The target is a polymerase beta nucleotidyltransferase domain-containing protein from Halobacteroidaceae, possibly a single domain of it. Its binding site spans helices, strands and loops, and mixes aromatic and aliphatic side chains with several acidic ones.

Target sequence: MELKADKLITPDEISIVVNRLLTAYHPNTKSIYLFGSYAWGNPNEDSDLDIMVVLKEAQQNPHKRVVKGYKALRGIMTPTDLIVYTEEEYKKLLKDEFSLCNHIVKEGKKLYEC

The binder is an antibody Fv, with its heavy chain (HC) and light chain (LC) each numbered sequentially. Residues without an HC or LC label belong to the target.

Starting design: VH: QVQLQESGPGLVKPSETLSLTCTVSGFSVSNANWHWVRQAPGKGLEWLGVILNNGRTKYNTPFTSRLTISVDTSKNQFSLKLSSVTAADTAVYYCARSDGTYFSHWGQGTLVTVSS VL: EIVLTQSPDFQSVTPKEKVTITCRASQSVISSLHWYQQKPDQSPKLLIKHASKLESGIPSRFSGSGSGTDFTLTINSLEAEDAATYYCQQNLVIPWTFGQGTKLEIK

Here is the predicted structure of the unmutated complex.
């Protein structure tokens, strides 16, 4: 778990990211998942935090949805890669066992569920 | 810091098996998804397949009967075997890493020529 | 399978000009569309991720936009070093697919 680099993203920093996203999408957030190296086990100093947000409904086109999340993270120094799906998109993708969404649900970590 | 390096024979005879290995350094092969992508001379990029961090594989449709991707965690490597090759399989072969999305890291590529 | 069609296939461009490359998907990829640069005899290099997010270390003259089926890569002031082939790539569903590529040359 620990590497010689002091720059790993901490649980407190992850909590800040989650809370910023919840506020930005309120009350539309269905769930938030962590994936990538921080979920799978061996992050290093170059690892981004990988986050998937599932929204209850489509309120904006996919580009605007993602930009809204990145705007909410402005000003914090936690490098984050963000994916945003609606629940409808999520359910459809989850049926495909080789989709990114399926992999995230099986191997990732659920950080929030309404 | 993360580096990927392809290795294997540069020349393979028709009908034989093309075998390549990608050596990963600076990162555990168990903690990402690993892809093979090829590029025929003068042509575009073609995705061949992936092995996920959980060991499951998926291959592009034309390759489902001929392609095997596998991982050797003790050597921190993953590999490609493509059986029954023809001249159409002549290409530069790249290994690549993803964390479930885009290809974040690529090997240098290795040319494999299929010729008598 | 999701087919990605780039336009143009080839463009000869004067330095300092603005260049626009498009990528059209046969069905929606939401925002799971990424752009790569490939110089001769080199491996591809990630430029833009998730349609619009600039990769760390990439010059700010590169930008991406779009969602759904229509995406654009823009180089706002072309430099000589930008002569390369550019590819879009989707990863919403397997198989992952690439566009056919757009080659940029300097006049």
């Amino acid at each position: 778990m620990e590497l010689k680099a002091d720059k790993l993203i901490t649980p407190d920093e992850i909590s800040i990211v989650v809370n910023r996203l919840l506020t930005a999408y309120h009350p539309n957030t269905k769930s938030i998942y962590l994936f990538g190296s921080y979920a799978w086990g061996n992050p290093n100093e170059d690892s981004d935090l990988d986050i998937m947000v599932v929204l209850k409904e489509a309120q904006q086109n996919p580009h605007k949805r993602v930009v809204k999340g990145y705007k909410a993270l402005r000003g914090i120094m936690t490098p984050t890669d963000l994916i945003v799906y609606t629940e409808e998109e999520y359910k459809k993708l989850l049926k495909d066992e080789f989709s990114l969404c399926n992999h995230i649900v099986k191997e990732g970590k659920k950080l929030y569920e309404c | 810091q993360v580096q990927l390096q392809e290795s294997g024979p540069g020349l393979v005879k028709p009908s034989e098996t093309l075998s390549l290995t990608c050596t990963v350094s600076g990162f555990s092969v168990s903690n990402a998804n690993w892809h093979w992508v090829r590029q025929a001379p003068g042509k575009g990029l073609e995705w061949l397949g992936v092995i996920l961090n959980n060991g499951r594989t998926k291959y592009n449709t034309p390759f489902t009967s001929r392609l095997t991707i596998s991982v050797d965690t003790s050597k921190n490597q993953f590999s490609l075997k493509l059986s029954s090759v023809t001249a159409a399989d002549t290409a530069v072969y790249y290994c690549a890493r993803s964390d479930g999305t885009y290809f974040s890291h690529w090997g240098q590529g290795t040319l494999v020529t299929v010729s008598s | 399978e999701i087919v990605l069609t780039q336009s143009p296939d080839f463009q000869s461009v004067t330095p300092k000009e603005k260049v626009t490359i498009t990528c059209r998907a046969s069905q929606s990829v939401i925002s799971s569309l990424h752009w790569y640069q490939q110089k001769p005899d080199q491996s591809p290099k990630l430029l833009i991720k998730h349609a619009s997010k600039l990769e760390s270390g990439i010059p700010s003259r590169f930008s991406g936009s779009g969602s759904g089926t229509d995406f654009t890569l823009t180089i706002n002031s072309l430099e000589a070093e930008d002569a390369a082939t550019y590819y879009c790539q989707q990863n919403l569903v397997i198989p992952w697919t690439f566009g056919q590529g757009t080659k940029l040359e300097i006049k």

All structures and outcomes here are computed predictions, not measurements. Each candidate is built on and compared with the reference, meaning the best design so far.

## Candidate 1: LC Ile30

Leucine in place of LC Ile30 is predicted to be damaging. The isoleucine, in CDR-L1, rests against target Pro62, Tyr85 and Glu89, whereas the leucine variant cannot be placed reliably on the target. The two side chains are equal in size, so the position of the branch may matter.

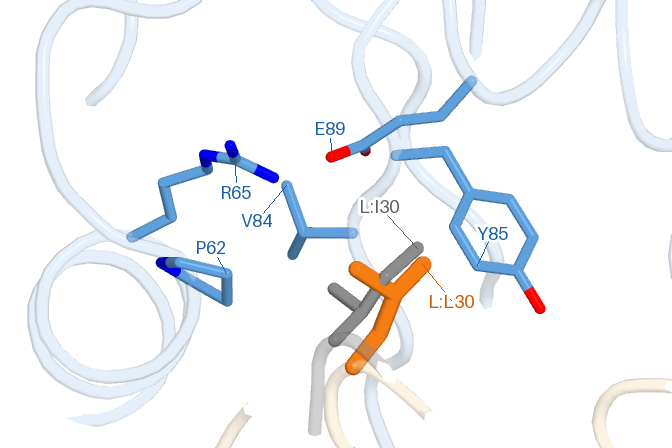
Leucine (orange) in place of LC Ile30 (gray), with target residues including Pro62, Tyr85 and Glu89 in blue. Throughout, dashed lines are the polar contacts of just the one model drawn; the text follows the consensus of the predictions, so the two can differ.

## Candidate 2: HC Lys58, LC Ile30, LC His50

Tryptophan in place of HC Lys58, histidine in place of LC Ile30 and phenylalanine in place of LC His50 are together predicted to be severely damaging. The original residues meet target Phe98, the Pro62 patch and Ile83, respectively. No dependable complex emerges. Added bulk could be responsible, but no single substitution can be blamed.

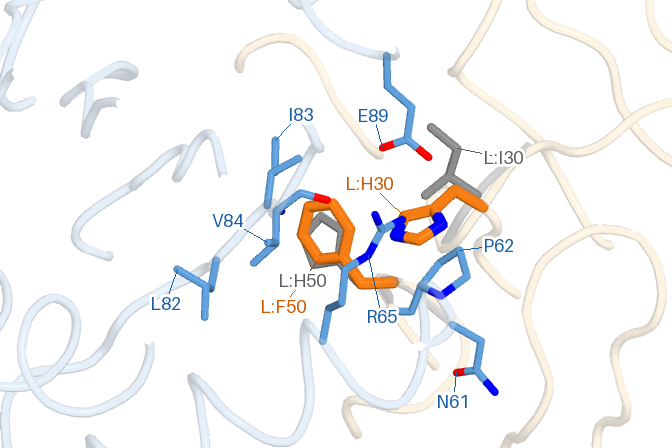
Histidine in place of LC Ile30 and phenylalanine in place of LC His50, overlaid on the reference pose near target Pro62 and Ile83.

## Candidate 3: HC Ser104

Alanine in place of HC Ser104 is predicted to be damaging. This CDR-H3 serine has no consistent contact with the target, yet without its hydroxyl the binding arrangement becomes uncertain. The contacts do not explain why.

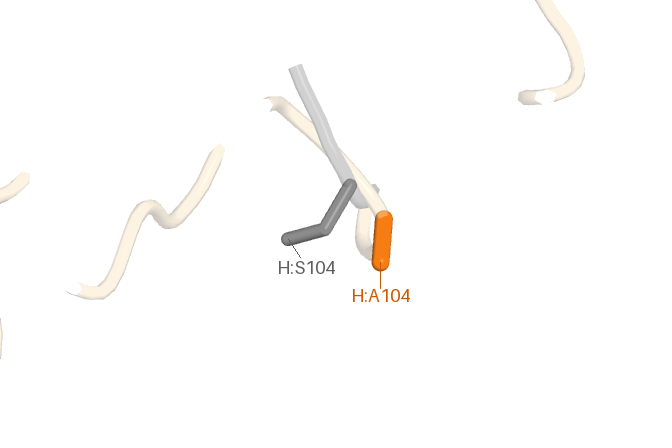
Alanine in place of HC Ser104, with no target residue close enough to draw.

## Candidate 4: LC Ile30

With phenylalanine in place of LC Ile30, the predicted effect is severely damaging. The isoleucine's fit against target Pro62, Tyr85 and Glu89 gives way to a poorly defined complex. A rigid aromatic ring is probably too large for this spot.

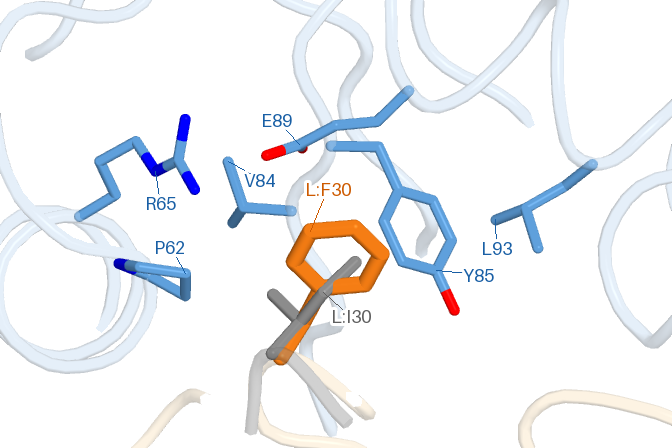
Phenylalanine in place of LC Ile30, beside target Pro62, Tyr85 and Glu89.

## Candidate 5: HC Arg56, HC Asp99, LC His50

Valine in place of both HC Arg56 and HC Asp99, with isoleucine in place of LC His50, is predicted to be highly damaging. In the reference, the arginine forms a salt bridge with target Glu97 and leans on Phe98, the aspartate sits near the like charge of target Asp50, and the histidine meets Ile83. The candidate has no reliable placement, so any relief of charge repulsion appears to be outweighed.

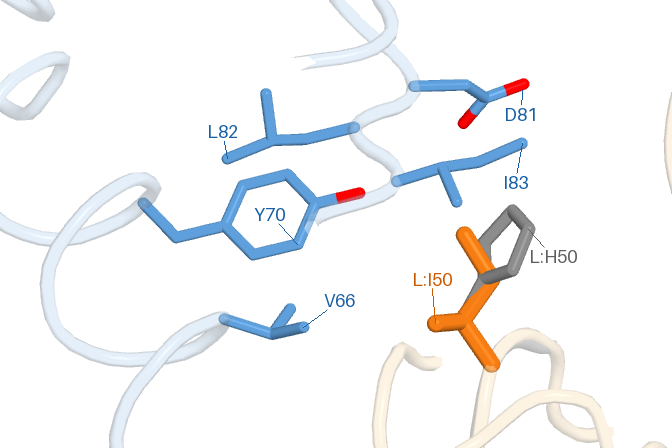
Isoleucine in place of LC His50, overlaid on the reference pose near target Tyr70, Asp81 and Ile83.

## Candidate 6: LC Leu92

Tyrosine in place of LC Leu92 is predicted to be severely damaging. The CDR-L3 leucine makes hydrophobic contact with target Tyr85 and Leu93. Tyrosine yields no trustworthy complex, which suggests that its longer, polar-tipped side chain fits this patch poorly.

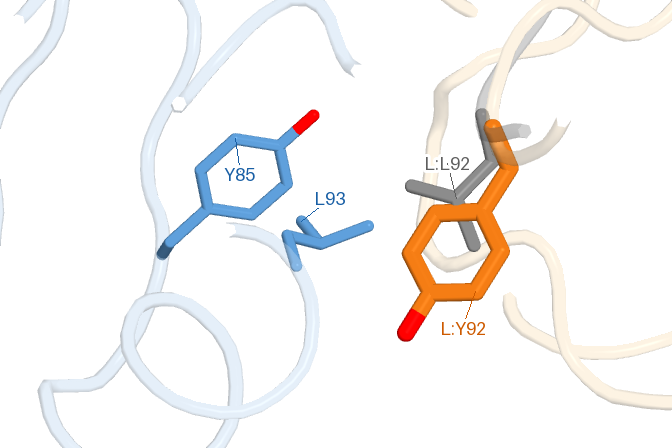
Tyrosine in place of LC Leu92, next to target Tyr85 and Leu93.

## Candidate 7: LC Ser52

Putting arginine in place of LC Ser52 is predicted to be damaging. The CDR-L2 serine only grazes target His63, and the variant's position is unresolved. A long, charged side chain may be hard to accommodate there.

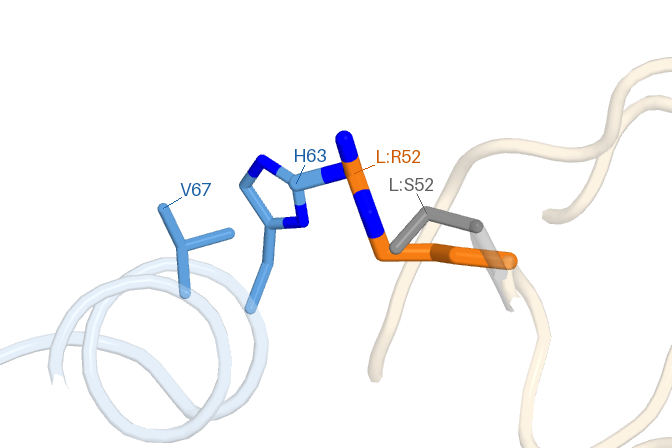
Arginine in place of LC Ser52, near target His63 and Val67.

## Candidate 8: HC Ser28, HC Thr101, LC Leu92

Methionine in place of HC Ser28, serine in place of HC Thr101 and arginine in place of LC Leu92 are jointly predicted to be very damaging. The original residues respectively brush target Asn42, contact Phe35, and lie against Tyr85 and Leu93. No clear binding arrangement remains. A charge in the leucine's hydrophobic patch is a plausible cause, though it is not tested alone.

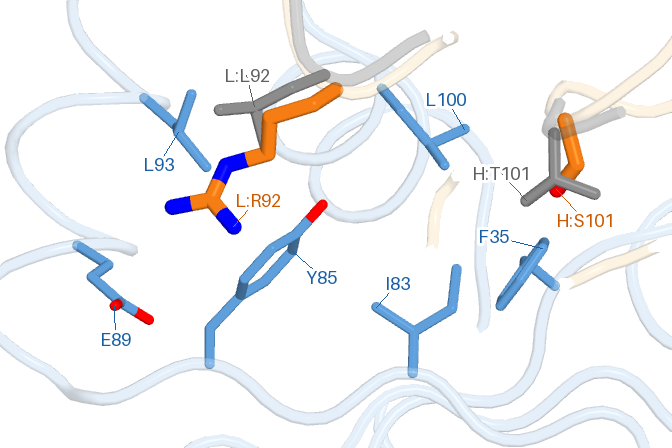
Arginine in place of LC Leu92 and serine in place of HC Thr101, with target Phe35, Tyr85 and Leu93.

## Candidate 9: HC Asn31

Histidine in place of HC Asn31 is predicted to be damaging. The CDR-H1 asparagine sits against target Asn42, while the variant cannot be positioned with confidence. The ring may suit that surface less well than a small amide does.

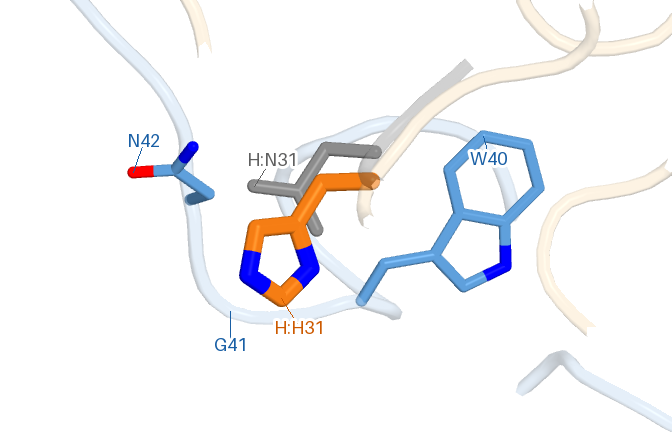
Histidine in place of HC Asn31, alongside target Trp40, Gly41 and Asn42.

## Candidate 10: LC Ile94

Threonine in place of LC Ile94 is predicted to be strongly advantageous, and this candidate becomes the reference. The CDR-L3 isoleucine presses on target Phe98, whereas threonine only skims Phe98 and Asp96. Elsewhere, HC Asn33 gains contact with target Trp40. A smaller, polar residue may sit more comfortably beside this acidic loop and let the heavy chain settle.

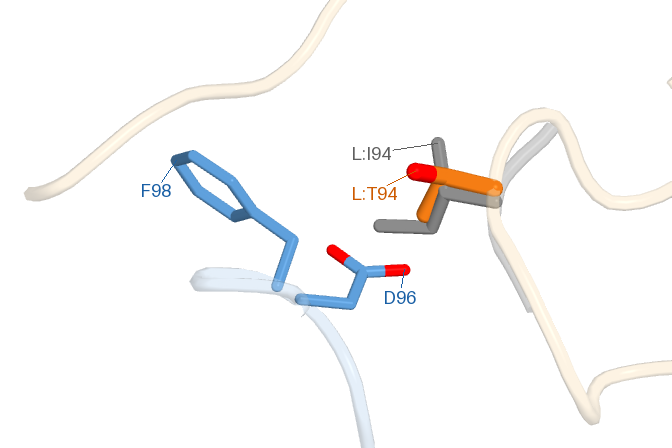
Threonine in place of LC Ile94, near target Asp96 and Phe98.

## Candidate 11: LC Ile30

Asparagine in place of LC Ile30 is predicted to be severely damaging. It keeps contact with target Pro62 and forms a hydrogen bond to Glu89, but loses the isoleucine's packing against Tyr85 and Glu89. The polar bond seems a poor trade for that nonpolar fit.

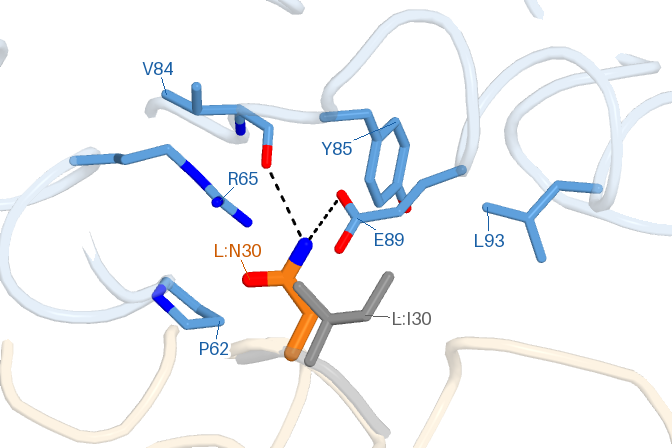
Asparagine in place of LC Ile30, with target Pro62, Tyr85 and Glu89.

## Candidate 12: LC Asn91

Aspartate in place of LC Asn91 is predicted to be advantageous and is carried forward. Neither residue contacts the target consistently from this CDR-L3 position, but the binder shifts. HC Val50 now meets target Phe98, HC Thr101 meets Leu100 and LC Lys53 meets Asp81, while CDR-H1 loses contact with target Ser37, Gly41 and Asn42. The benefit is probably indirect.

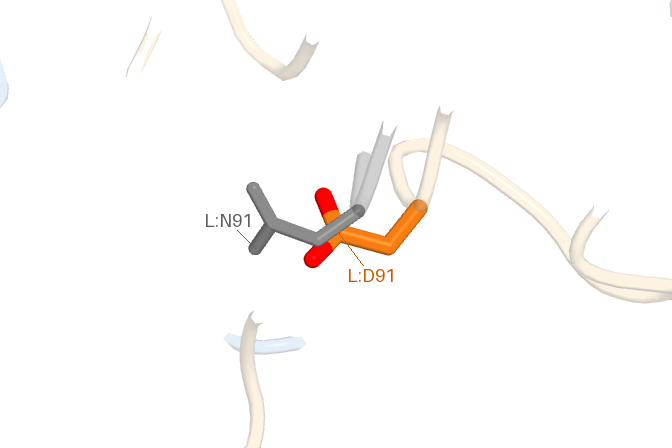
Aspartate in place of LC Asn91, with no target residue near enough to show.

## Candidate 13: HC Lys58

For valine in place of HC Lys58, the predicted effect is damaging. Both touch target Phe98, but the binder moves: HC Val50 and HC Leu52 leave Phe98, and HC Thr101 leaves Leu100. The gains, including hydrogen bonds from CDR-H2 to target His103 and Glu107, apparently do not compensate. The long, flexible lysine may help its neighbours stay around Phe98.

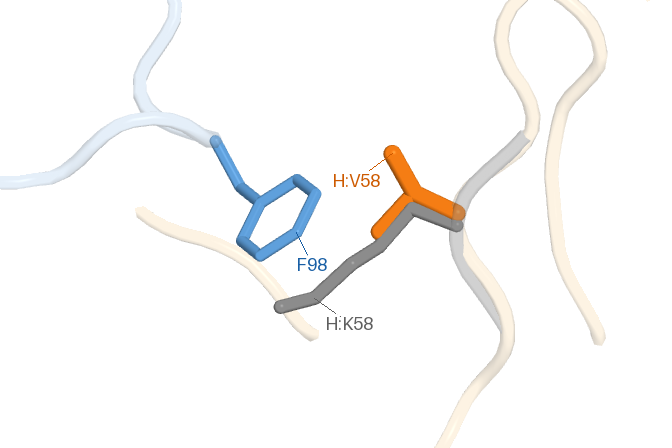
Valine in place of HC Lys58 beside target Phe98, with the reference binder overlaid on the new pose.

## Candidate 14: HC Thr57, HC Lys58, LC Ser32

Methionine in place of HC Thr57, phenylalanine in place of HC Lys58 and methionine in place of LC Ser32 are predicted to be damaging as a set. HC position 57 loses its faint contact with target Phe98, while HC position 58 stays against that ring. LC position 32 trades a light touch on target Tyr85 for packing against Ile83. The binder shifts, gaining CDR-H1 contacts but parting HC Val50 and HC Leu52 from Phe98, and HC Arg56 from Glu97. That loosening may explain the result.

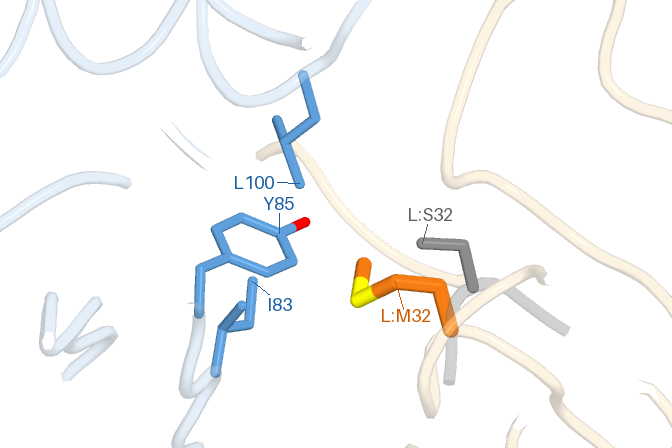
Methionine in place of LC Ser32, among target Ile83, Tyr85 and Leu100.

## Candidate 15: HC Leu52, LC Ile30, LC Lys53

Combining tyrosine in place of HC Leu52, phenylalanine in place of LC Ile30 and threonine in place of LC Lys53 is predicted to be severely damaging. In the reference, the leucine lies on target Glu97 and Phe98, the isoleucine covers the Pro62 patch, and the lysine makes a salt bridge to Asp81 and a hydrogen bond to the Thr80 backbone. No credible complex results. The phenylalanine alone is very damaging in candidate 4 and may be enough here.

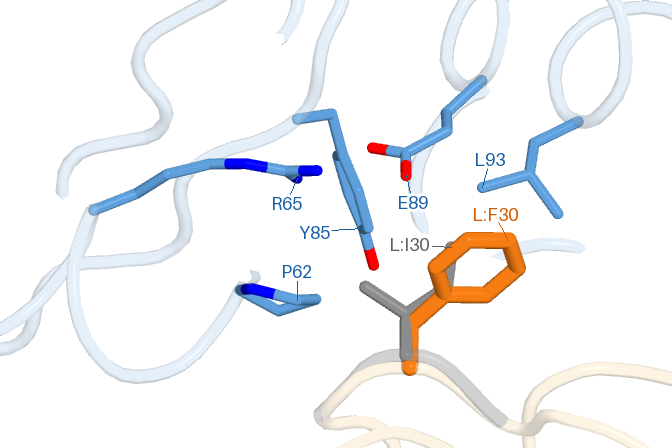
Phenylalanine in place of LC Ile30, overlaid on the reference pose near target Pro62, Tyr85 and Glu89.

## Candidate 16: HC Asn53, HC Arg56, HC Thr101

Tyrosine in place of HC Asn53, alanine in place of HC Arg56 and glycine in place of HC Thr101 are together predicted to be advantageous, and all three enter the reference. The tyrosine lies against target His103 and Glu107, which the asparagine hardly reaches. Alanine keeps the Phe98 contact but gives up the Glu97 salt bridge, and glycine retains only a trace of the Leu100 contact. The ring's broader coverage of the helix may outweigh these losses, although its contribution is not isolated.

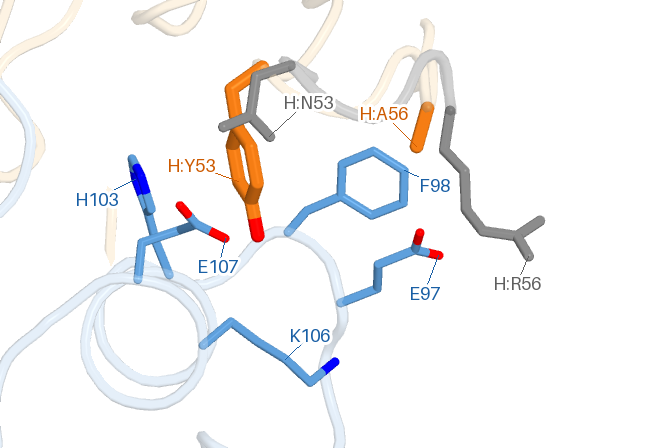
Alanine in place of HC Arg56 and tyrosine in place of HC Asn53, with target Glu97, Phe98, His103 and Glu107.

## Candidate 17: HC Tyr53, HC Lys58, LC Asp91

Phenylalanine in place of HC Tyr53, leucine in place of HC Lys58 and tyrosine in place of LC Asp91 are predicted to be highly damaging in combination. Both HC positions keep their target partners, and the new tyrosine packs against target Leu100, which the aspartate at most brushes. HC Val50 loses target Phe98, while LC Trp96 gains it and HC Asp99 gains Trp40. These contacts do not account for so large a setback.

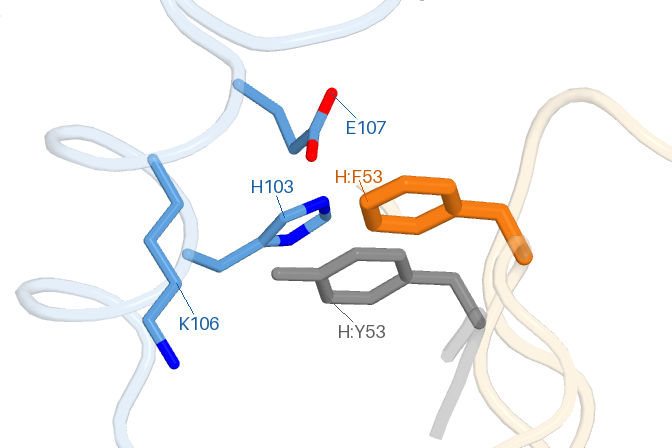
Phenylalanine in place of HC Tyr53, beside target His103, Lys106 and Glu107.

## Candidate 18: HC Ala56

Valine in place of HC Ala56 is predicted to be severely damaging. Valine still touches target Phe98, but HC Val50 no longer does. Since the larger arginine is accommodated here in earlier references, branching next to the backbone is a likelier problem than size.

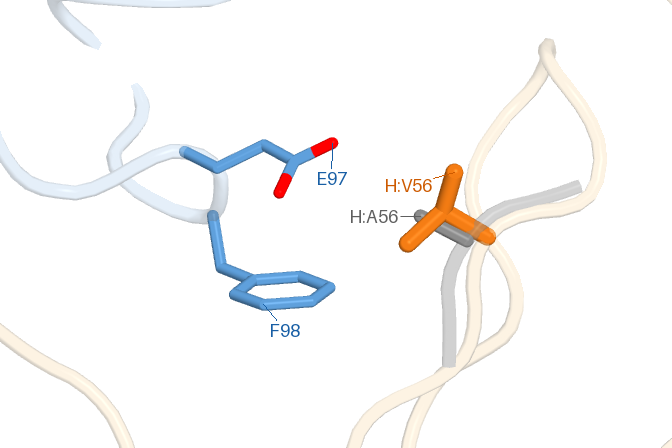
Valine in place of HC Ala56, next to target Glu97 and Phe98.

## What the target wants

Candidate 16 is the best design overall, with a large predicted advantage over the start. It carries HC Tyr53, HC Ala56, HC Gly101, LC Asp91 and LC Thr94.

Final design: VH: QVQLQESGPGLVKPSETLSLTCTVSGFSVSNANWHWVRQAPGKGLEWLGVILYNGATKYNTPFTSRLTISVDTSKNQFSLKLSSVTAADTAVYYCARSDGGYFSHWGQGTLVTVSS VL: EIVLTQSPDFQSVTPKEKVTITCRASQSVISSLHWYQQKPDQSPKLLIKHASKLESGIPSRFSGSGSGTDFTLTINSLEAEDAATYYCQQDLVTPWTFGQGTKLEIK

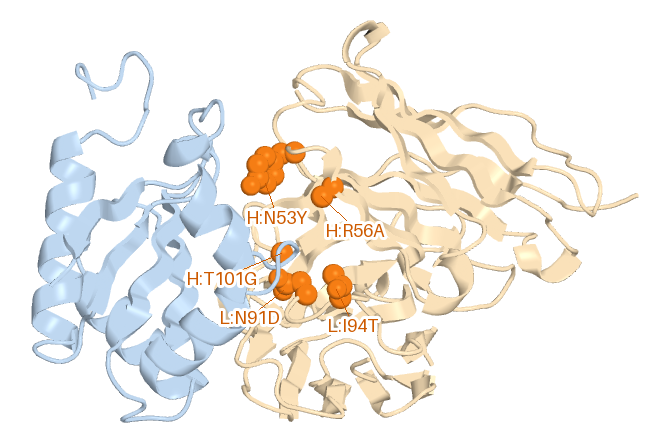
The final complex, with the target pale blue, the binder pale orange and side chains that differ from the start as orange spheres.

On the heavy chain, the predictions favor surrounding target Phe98 with aliphatic HC Val50 and HC Leu52, small HC Ala56 and long HC Lys58, while aromatic HC Tyr53 covers target His103 and Glu107.

On the light chain, they favor closely fitted aliphatic residues: LC Ile30 against target Pro62, Tyr85 and Glu89, and LC Leu92 against Leu93. Positive charges face the acidic patch, with LC Lys49 pairing with target Asp48 and Asp81, and LC Lys53 with Asp81. LC His50 rests on target Ile83, and LC Ser67 hydrogen bonds to the His63 backbone. Small, polar LC Thr94 and acidic LC Asp91 are preferred despite little direct contact.

The predictions argue against leucine, asparagine or phenylalanine at LC position 30, tyrosine at LC position 92, and valine at HC positions 56 and 58. They also favor keeping HC Asn31, HC Ser104 and LC Ser52, and avoiding new hydrogen bonds that come at the expense of packing around target Tyr85 or Phe98.